Student: How does an antibody grip a site that mixes a largely nonpolar helical face with charged side chains and exposed backbone? The target is a STAS domain-containing protein from Rhodococcus.

Target sequence: MESYTPSYAVLRLAGELDMGQRVELVHALDRLLLVGTDIHVDLSGVTFMSSGVANAVVDAAGRGNNRIRLFAPTRAVSMIFQALGASELIAGDATSTADALGA

Starting antibody Fv: VH: QVQLKQSGPGLVQPSQSLSITCTVSGFSLTEYFVHWVRQSPGKGLEWLGVILNNGNTLYNTPFTSRLSINKDNSKSQVFFKMNSLQSNDTAIYYCARSNVFKKDAEDYWGQGTLVTVSA VL: DILLTQSPVILSVSPGERVSFSCRASQSVSSHLHWYQQRTNGSPRLLIKYASTLMDGIPSRFSGSGSGTDFTLSINSVESEDIADYYCQQDYQQDATFGAGTKLELK

The two are predicted to dock like this:
């Protein structure tokens, strides 16, 4: 799910993200990277993320030169990114609510 | 076979430090996380913190200033240290493993270490 | 922090009876709710992860259900080896919390 503001785009993710969702996620991130704005990924609805999906997000962030930021991860998702050494992608307040990012 | 074995019970004087070693077998510390949980009559089960497969740590907020978790992957050991103990820190301390990449909760636990803080 | 309220405090039953344990969260934890058994002098033993997934080696008489704020652990025919304390845990937030437990005892 995607939305835009004047300063950034929002990609809202939900549910369990496994290898079946990796291709769709990568395509969405790549489309948003072409827009040129910062990309805020709302993780508040994500209950699980496989290592393959999480690595795909890390890879996209590298292509985007720090324009991708992760917001409101659950504990499990936050630990996944921290375990990959990618905690810098998580916005400064990892407990921010989905309401701050909109719908 | 998966095992977590903890160093034996301790008597600690007030304001001193607690150290517990959790020695693991049957799995690699480069693949699993190790949590620390304590159990006391007053507060029940409390999650204290975790060391991740890559060595990063997360601590429960009230313990951030006095808790330190480290490990040595080659020795299969996790080291728990808590400073400035008081009488309400008397509890059984457990280590337990998990791996969120496998959707695991804390599936295997150590035998527990009784820690008594003298009055 | 998310408060987990377990009820009742004590369940007294006869062997073969069905029992249910309640765990209610002060706010939604989605499905990030786990159930543990602790026998006297034992360590916690994970029974059910993510509300309803039975762990390997746990008898099929155990089951879990619920999501959001209301969760139930059930034993469909209690056996004497099931006498223990039962705890729920949420790990939806970073500071995971446990319920105070429900004691299962024989009449």
């Amino acid at each position: 799910m995607e939305s835009y503001t004047p300063s950034y785009a929002v990609l809202r993710l939900a549910g369990e993200l496994d290898m079946g969702q990796r291709v769709e996620l990568v395509h969405a991130l790549d489309r948003l990277l072409l827009v040129g704005t910062d990309i805020h990924v709302d993780l508040s609805g994500v209950t699980f993320m496989s290592s393959g999906v999480a690595n795909a997000v890390v890879d996209a962030a590298g292509r985007g030169n720090n324009r991708i930021r992760l917001f409101a991860p659950t504990r499990a998702v936050s630990m996944i990114f921290q375990a990959l050494g990618a905690s810098e992608l998580i916005a400064g307040d990892a407990t921010s609510t989905a309401d701050a990012l909109g719908a | 076979q998966v095992q977590l074995k903890q160093s034996g019970p301790g008597l600690v004087q007030p304001s001193q430090s607690l150290s517990i070693t959790c020695t693991v077998s049957g799995f690699s510390l480069t693949e699993y996380f190790v949590h620390w949980v304590r159990q006391s009559p007053g507060k029940g089960l409390e999650w204290l913190g975790v060391i991740l497969n890559n060595g990063n740590t997360l601590y429960n907020t009230p313990f951030t200033s006095r808790l330190s978790i480290n490990k040595d992957n080659s020795k299969s050991q996790v080291f728990f240290k808590m400073n400035s103990l008081q009488s309400n820190d008397t509890a059984i301390y457990y280590c337990a493993r998990s791996n969120v990449f496998k959707k695991d909760a804390e599936d295997y636990w150590g035998q527990g270490t009784l820690v008594t803080v003298s009055a | 922090d998310i408060l987990l309220t377990q009820s009742p405090v004590i369940l007294s039953v006869s062997p073969g009876e069905r029992v249910s344990f309640s765990c209610r969260a002060s706010q939604s934890v989605s499905s990030h709710l786990h159930w543990y058994q602790q026998r006297t002098n034992g360590s916690p033993r994970l029974l059910i992860k993510y509300a309803s997934t039975l762990m390997d080696g746990i008898p099929s008489r155990f089951s879990g259900s619920g999501s959001g704020t209301d969760f139930t652990l059930s034993i469909n025919s209690v056996e004497s080896e099931d006498i223990a304390d039962y705890y729920c845990q949420q790990d939806y937030q970073q500071d995971a919390t446990f319920g105070a437990g429900t004691k299962l005892e024989l009449k």

Tutor: The starting design sets hydrophobic side chains against Met79, Ile80 and Ala83, and opposite charges against Glu16 and Arg75. H: and L: mark the antibody's heavy and light chains, each numbered sequentially; unprefixed residues are the target's. Every structure, gain, loss and neutral effect here is a computational estimate.

Student: What does H:L52V/L:Q94V do?

Tutor: It is predicted to boost binding greatly and becomes the working design. In CDR-H2, H:Val52 keeps leucine's contacts with Gln82 and Ala83 and adds Met79, while H:His35 also reaches Met79. L:Val94, in CDR-L3, loses a backbone hydrogen bond to Arg75. The shorter H:Val52 may let the helix settle closer, though neither mutation is isolated.

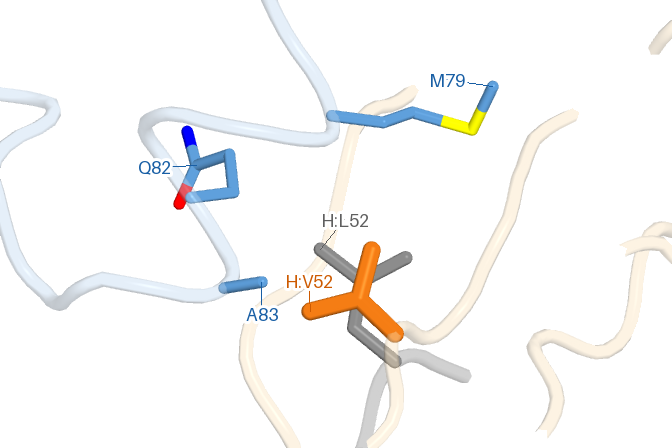
H:L52V beside Met79, Gln82 and Ala83, with the old side chain gray, the new one orange and target residues blue. Here and below, any dashes link polar atoms that lie close in one sampled model; the text goes by what most predictions agree on, which may be fewer bonds.

Student: And H:N54T/H:V100I on top of that?

Tutor: This mutant comes out far behind in the prediction. H:Asn54 hydrogen-bonds to the backbone of both Gln82 and Ala83, whereas threonine keeps only the Gln82 bond. In CDR-H3, H:Ile100 touches Ala76, Met79 and Ile80 just as valine does. H:Val50 and H:Val52 lose Met79, suggesting a looser fit.

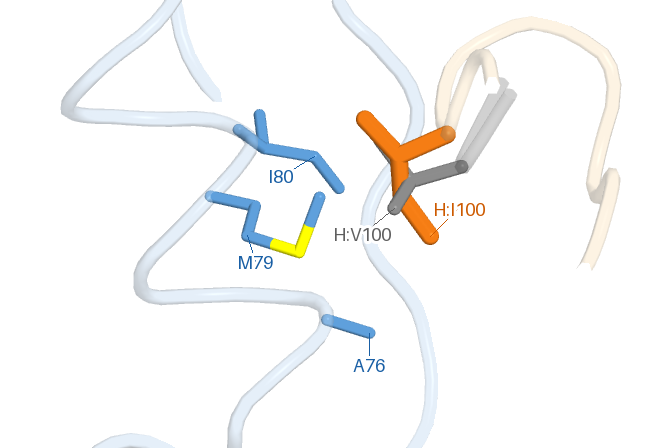
H:V100I near Ala76, Met79 and Ile80.

Student: What about H:N53E/H:L58V/L:Y92I?

Tutor: It is predicted to be highly deleterious, and no reliable complex emerges. In the working design, H:Asn53 only grazes Ala83, but H:Leu58 lies against Ser78, Met79 and Gln82, and L:Tyr92 touches Thr74 and hydrogen-bonds to the Ser44 backbone. Valine may be too short, and isoleucine has no hydroxyl.

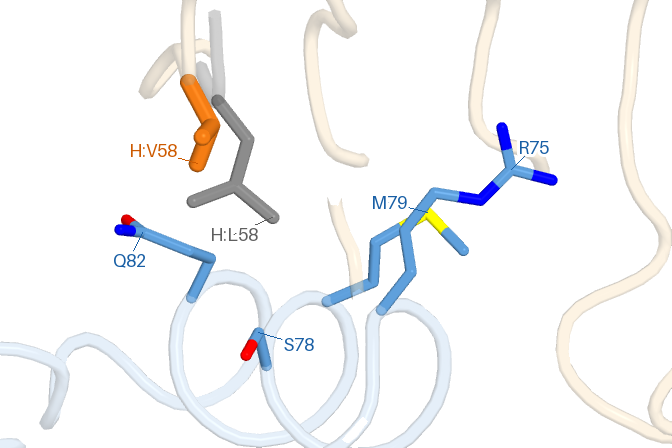
H:L58V laid onto the earlier pose, near Arg75, Ser78, Met79 and Gln82.

Student: How does H:N54W/H:L58Y/L:V94Y fare?

Tutor: Predicted binding diminishes sharply, and the placement is uncertain. Three large rings may crowd the helix, and tryptophan probably cannot reproduce the backbone bonds of H:Asn54.

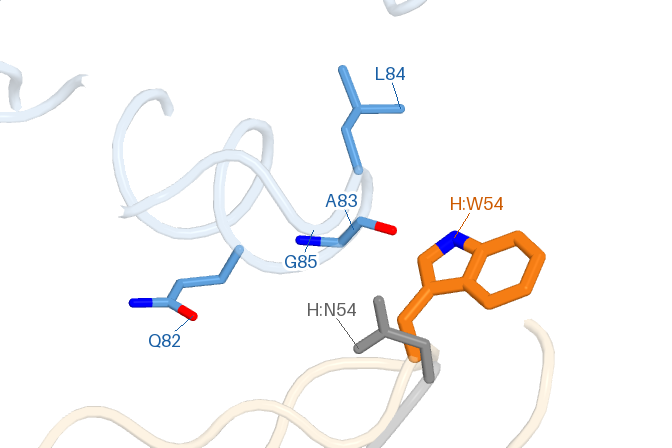
H:N54W laid onto the earlier pose, near Gln82, Ala83, Leu84 and Gly85.

Student: What comes of H:F33Y/L:S30T/L:Y50F?

Tutor: It comes out behind in the prediction. H:Tyr33, in CDR-H1, rests on Met79 as phenylalanine does, and both light-chain positions remain peripheral. The contacts do not explain the loss.

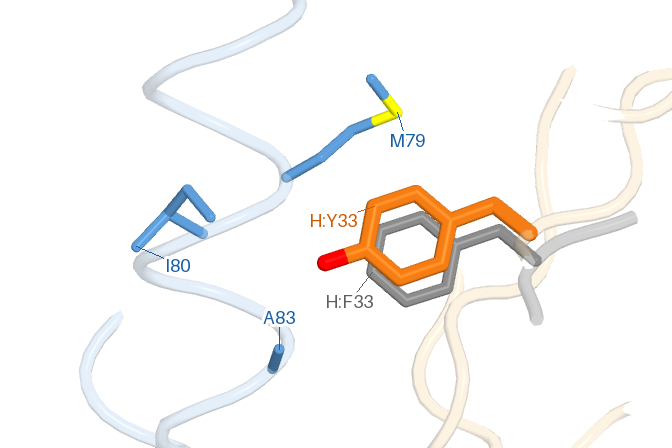
H:F33Y beside Met79, Ile80 and Ala83.

Student: And H:F33L/L:D91E/L:Q93D?

Tutor: The combination is predicted to be severely damaging, leaving no trustworthy pose. L:Asp91 forms a salt bridge with Arg75, which L:Gln93 just brushes. More negative charge near an arginine does not ensure a fit: glutamate may disturb the geometry, or H:Leu33 may cover Met79 poorly.

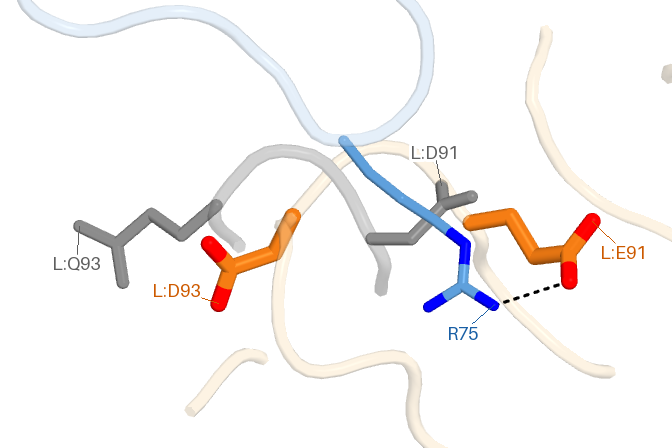
L:D91E/L:Q93D near Arg75.

Student: What happens with H:V52L/H:T57S/L:Y92I?

Tutor: It is predicted to diminish binding substantially. The restored H:Leu52 touches only Gln82, and H:Ser57 loses a faint contact there. L:Ile92 keeps Thr74 and gains a backbone bond to Arg75, but loses the Ser44 bond. H:His35 lets go of Arg75 and Met79. This fits a preference for H:Val52 without proving it.

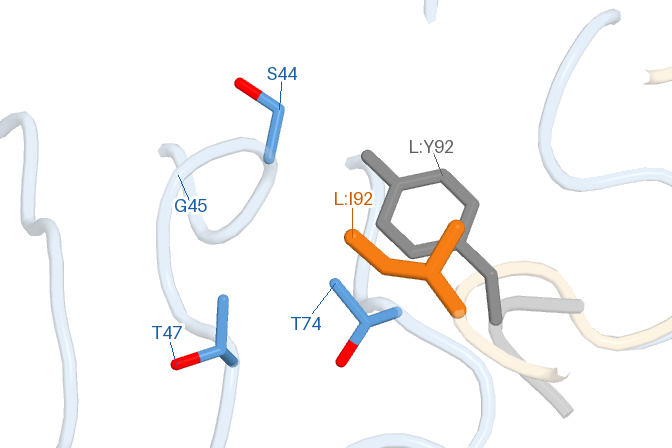
L:Y92I near Ser44, Gly45, Thr47 and Thr74.

Student: How about H:N54F/H:L58Q/L:Y92I?

Tutor: That falls far behind in the prediction, with no dependable placement. Phenylalanine lacks the bonding amide of H:Asn54, glutamine brings polarity beside Met79, and the L:Tyr92 hydroxyl goes again. Any of these could contribute.

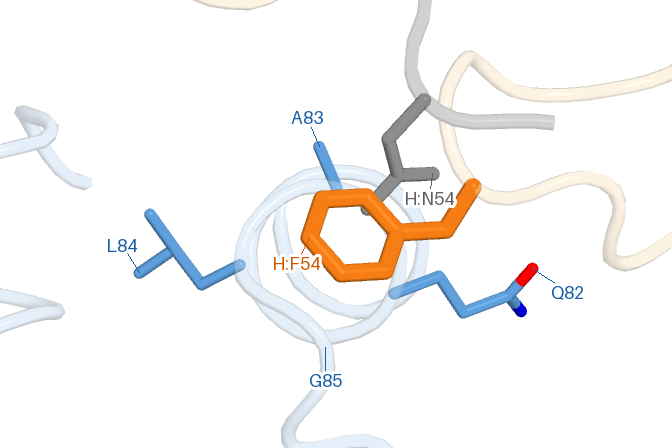
H:N54F near Gln82, Ala83, Leu84 and Gly85.

Student: What of H:H35Y/H:K103R/L:V94F?

Tutor: A strongly deleterious effect is predicted, and the binding mode is unresolved. H:His35 hydrogen-bonds to Arg75 and touches Met79, while H:Lys103 pairs with Glu16 and leans on Phe48. Arginine preserves that charge, so the trouble may be its shape, or the larger rings near Arg75.

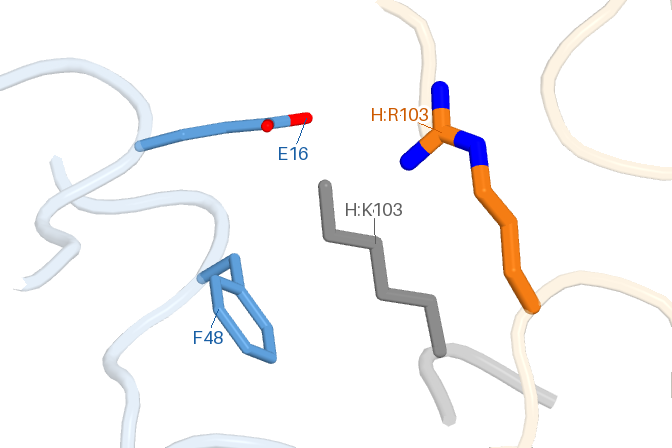
H:K103R laid onto the earlier pose, near Glu16 and Phe48.

Student: And L:S30L/L:H32M/L:D91Y?

Tutor: It comes out far ahead in the prediction and becomes the working design. L:Tyr91 gives up aspartate's salt bridge but lies against both Arg75 and Met79. In CDR-L1, L:Leu30 now contacts Gly45 and Thr47, and L:Met32 keeps Thr47 and Thr74 while losing a hydrogen bond. L:Tyr92 and L:Val94 gain backbone bonds to Arg75. Together, these gains seem to outweigh the lost polar contacts.

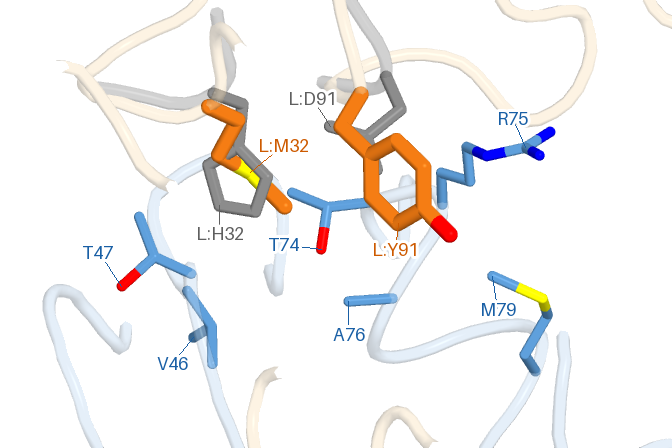
L:H32M/L:D91Y near Thr47, Thr74, Arg75 and Met79.

Student: What does H:N53V/H:A105P/L:S31Y do?

Tutor: It is predicted to be beneficial, and all three mutations join the working design. Where serine only skims Thr47, L:Tyr31 rests against it and hydrogen-bonds to both Thr47 and Glu16, though its neighbours shed some packing. H:Val53 remains marginal and H:Pro105 makes no lasting contact. The tyrosine's reach is the likeliest explanation, but proline could also stiffen CDR-H3.

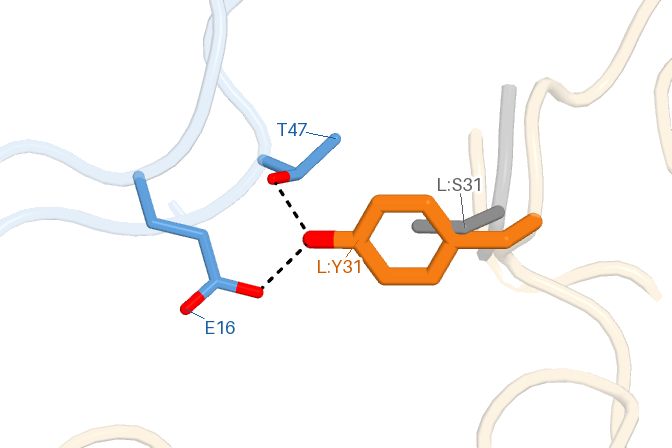
L:S31Y beside Glu16 and Thr47.

Student: What about H:T57S/H:F101L/H:E106D?

Tutor: Binding is predicted to diminish steeply. H:Phe101 spans Ser51, Ile80 and Ala83, while leucine retains only Ile80. H:Glu106 forms a salt bridge with Arg75 that the shorter aspartate loses. A new backbone bond from H:Ser57 to Gln82 apparently cannot compensate.

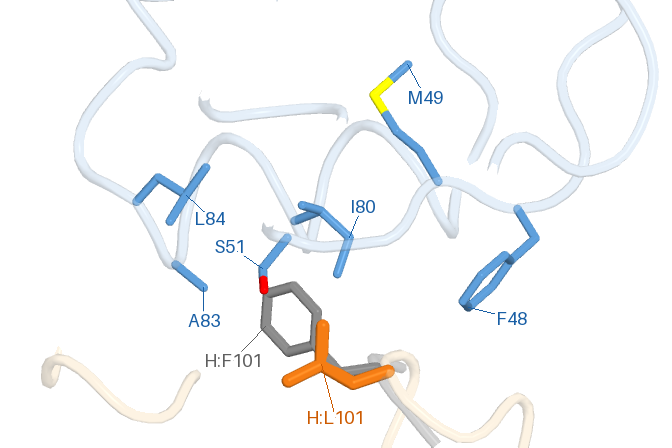
H:F101L near Phe48, Ser51, Ile80 and Ala83.

Student: And H:F33I/H:F101I/L:V94R?

Tutor: This is predicted to be very damaging, and yields no credible complex. It removes two rings from the helical face, including that of H:Phe33 over Met79 and Ala83. L:Arg94 might also repel Arg75.

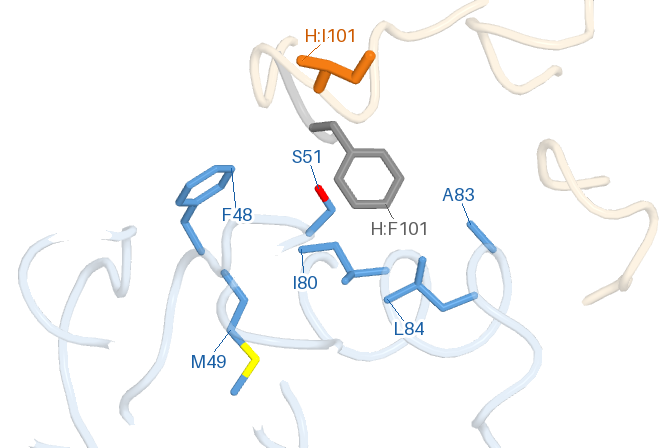
H:F101I laid onto the earlier pose, near Phe48, Ser51, Ile80 and Ala83.

Student: How does H:F101S/L:Y31S/L:Q93N compare?

Tutor: It is predicted to be deleterious. H:Ser101 hardly reaches the surface that phenylalanine covers, L:Ser31 forfeits the bonds to Glu16 and Thr47, and L:Asn93 stays peripheral. The contacts do not explain why this loss is milder than those of the mutants with leucine or isoleucine at H:101.

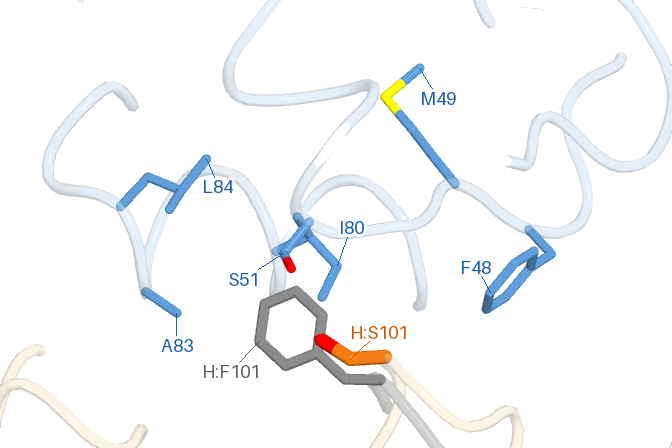
H:F101S near Phe48, Ser51, Ile80 and Ala83.

Student: What comes of H:V100L/L:Y31R/L:Y91F?

Tutor: The prediction puts it far behind. H:Leu100 keeps Met79 but loses Ala76 and Ile80. L:Arg31 finds no stable partner, despite Glu16 nearby. L:Phe91 loses Met79 and only grazes Arg75, hinting that tyrosine's hydroxyl helps position the ring.

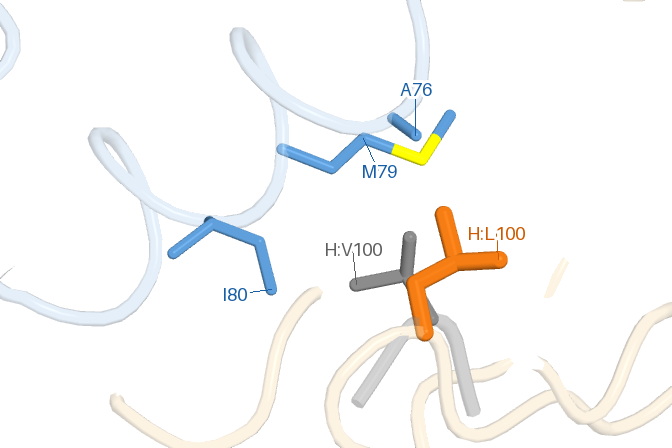
H:V100L near Ala76, Met79 and Ile80.

Student: And H:T57P/H:F101I?

Tutor: It is predicted to diminish binding heavily. The pose shifts, neither new residue holds a contact, H:Phe33 loses Ala83, and H:Leu58 loses Ser78 and Met79. Losing the ring may unseat CDR-H3, or proline may distort CDR-H2.

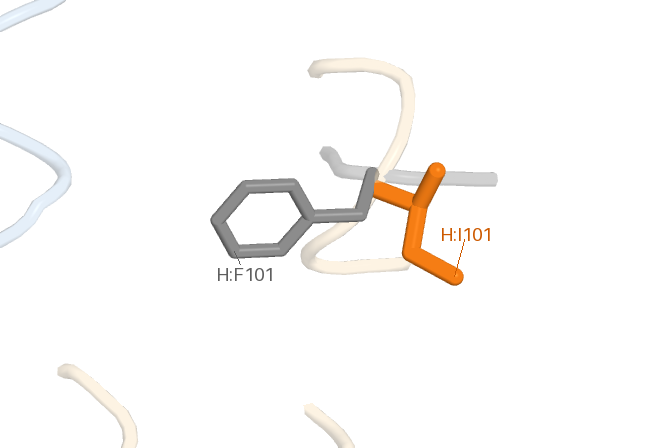
H:F101I with the old binder laid onto the new pose, and no target residue close enough to draw.

Student: Which design is best overall?

Tutor: The working design carrying H:L52V/H:N53V/H:A105P and L:S30L/L:S31Y/L:H32M/L:D91Y/L:Q94V. It comes out far ahead of the start in the prediction, with a confidently modelled interface.

Final sequences: VH: QVQLKQSGPGLVQPSQSLSITCTVSGFSLTEYFVHWVRQSPGKGLEWLGVIVVNGNTLYNTPFTSRLSINKDNSKSQVFFKMNSLQSNDTAIYYCARSNVFKKDPEDYWGQGTLVTVSA VL: DILLTQSPVILSVSPGERVSFSCRASQSVLYMLHWYQQRTNGSPRLLIKYASTLMDGIPSRFSGSGSGTDFTLSINSVESEDIADYYCQQYYQVDATFGAGTKLELK

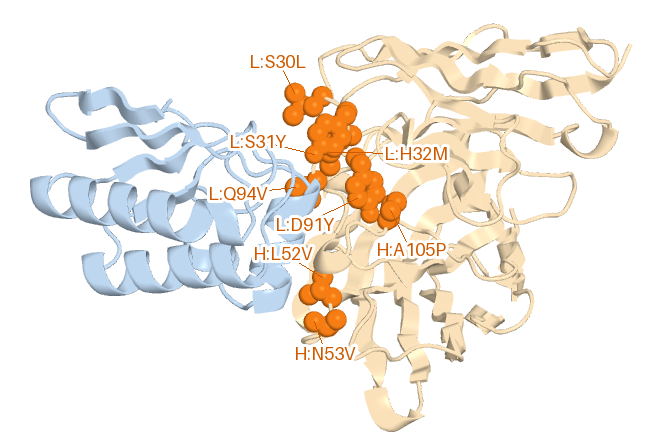
The whole final complex, with the target pale blue, the binder pale orange and side chains that differ from the start as orange spheres.

Student: So what does this target want from a binder?

Tutor: With the caveat that mutations always come in groups, the predictions favor closely fitted hydrophobic cover for the helix around Met79, Ile80 and Ala83. That means phenylalanine at H:33 and H:101, compact valine at H:52 and H:100, and leucine at H:58.

Around that core, they favor polar groups with the reach to meet their partners: H:Asn54 for the Gln82 and Ala83 backbone, H:Lys103 for Glu16, L:Tyr31 for Glu16 and Thr47, and L:Tyr92 for the Ser44 backbone. Arg75 is best served in these models by L:Tyr91 alongside it, a hydrogen bond from H:His35, a salt bridge from H:Glu106 and bonds from the CDR-L3 backbone.

They argue against removing the H:Phe101 ring, enlarging the valines, putting aromatics at H:54, or assuming that a side chain with the same charge will fit equally well.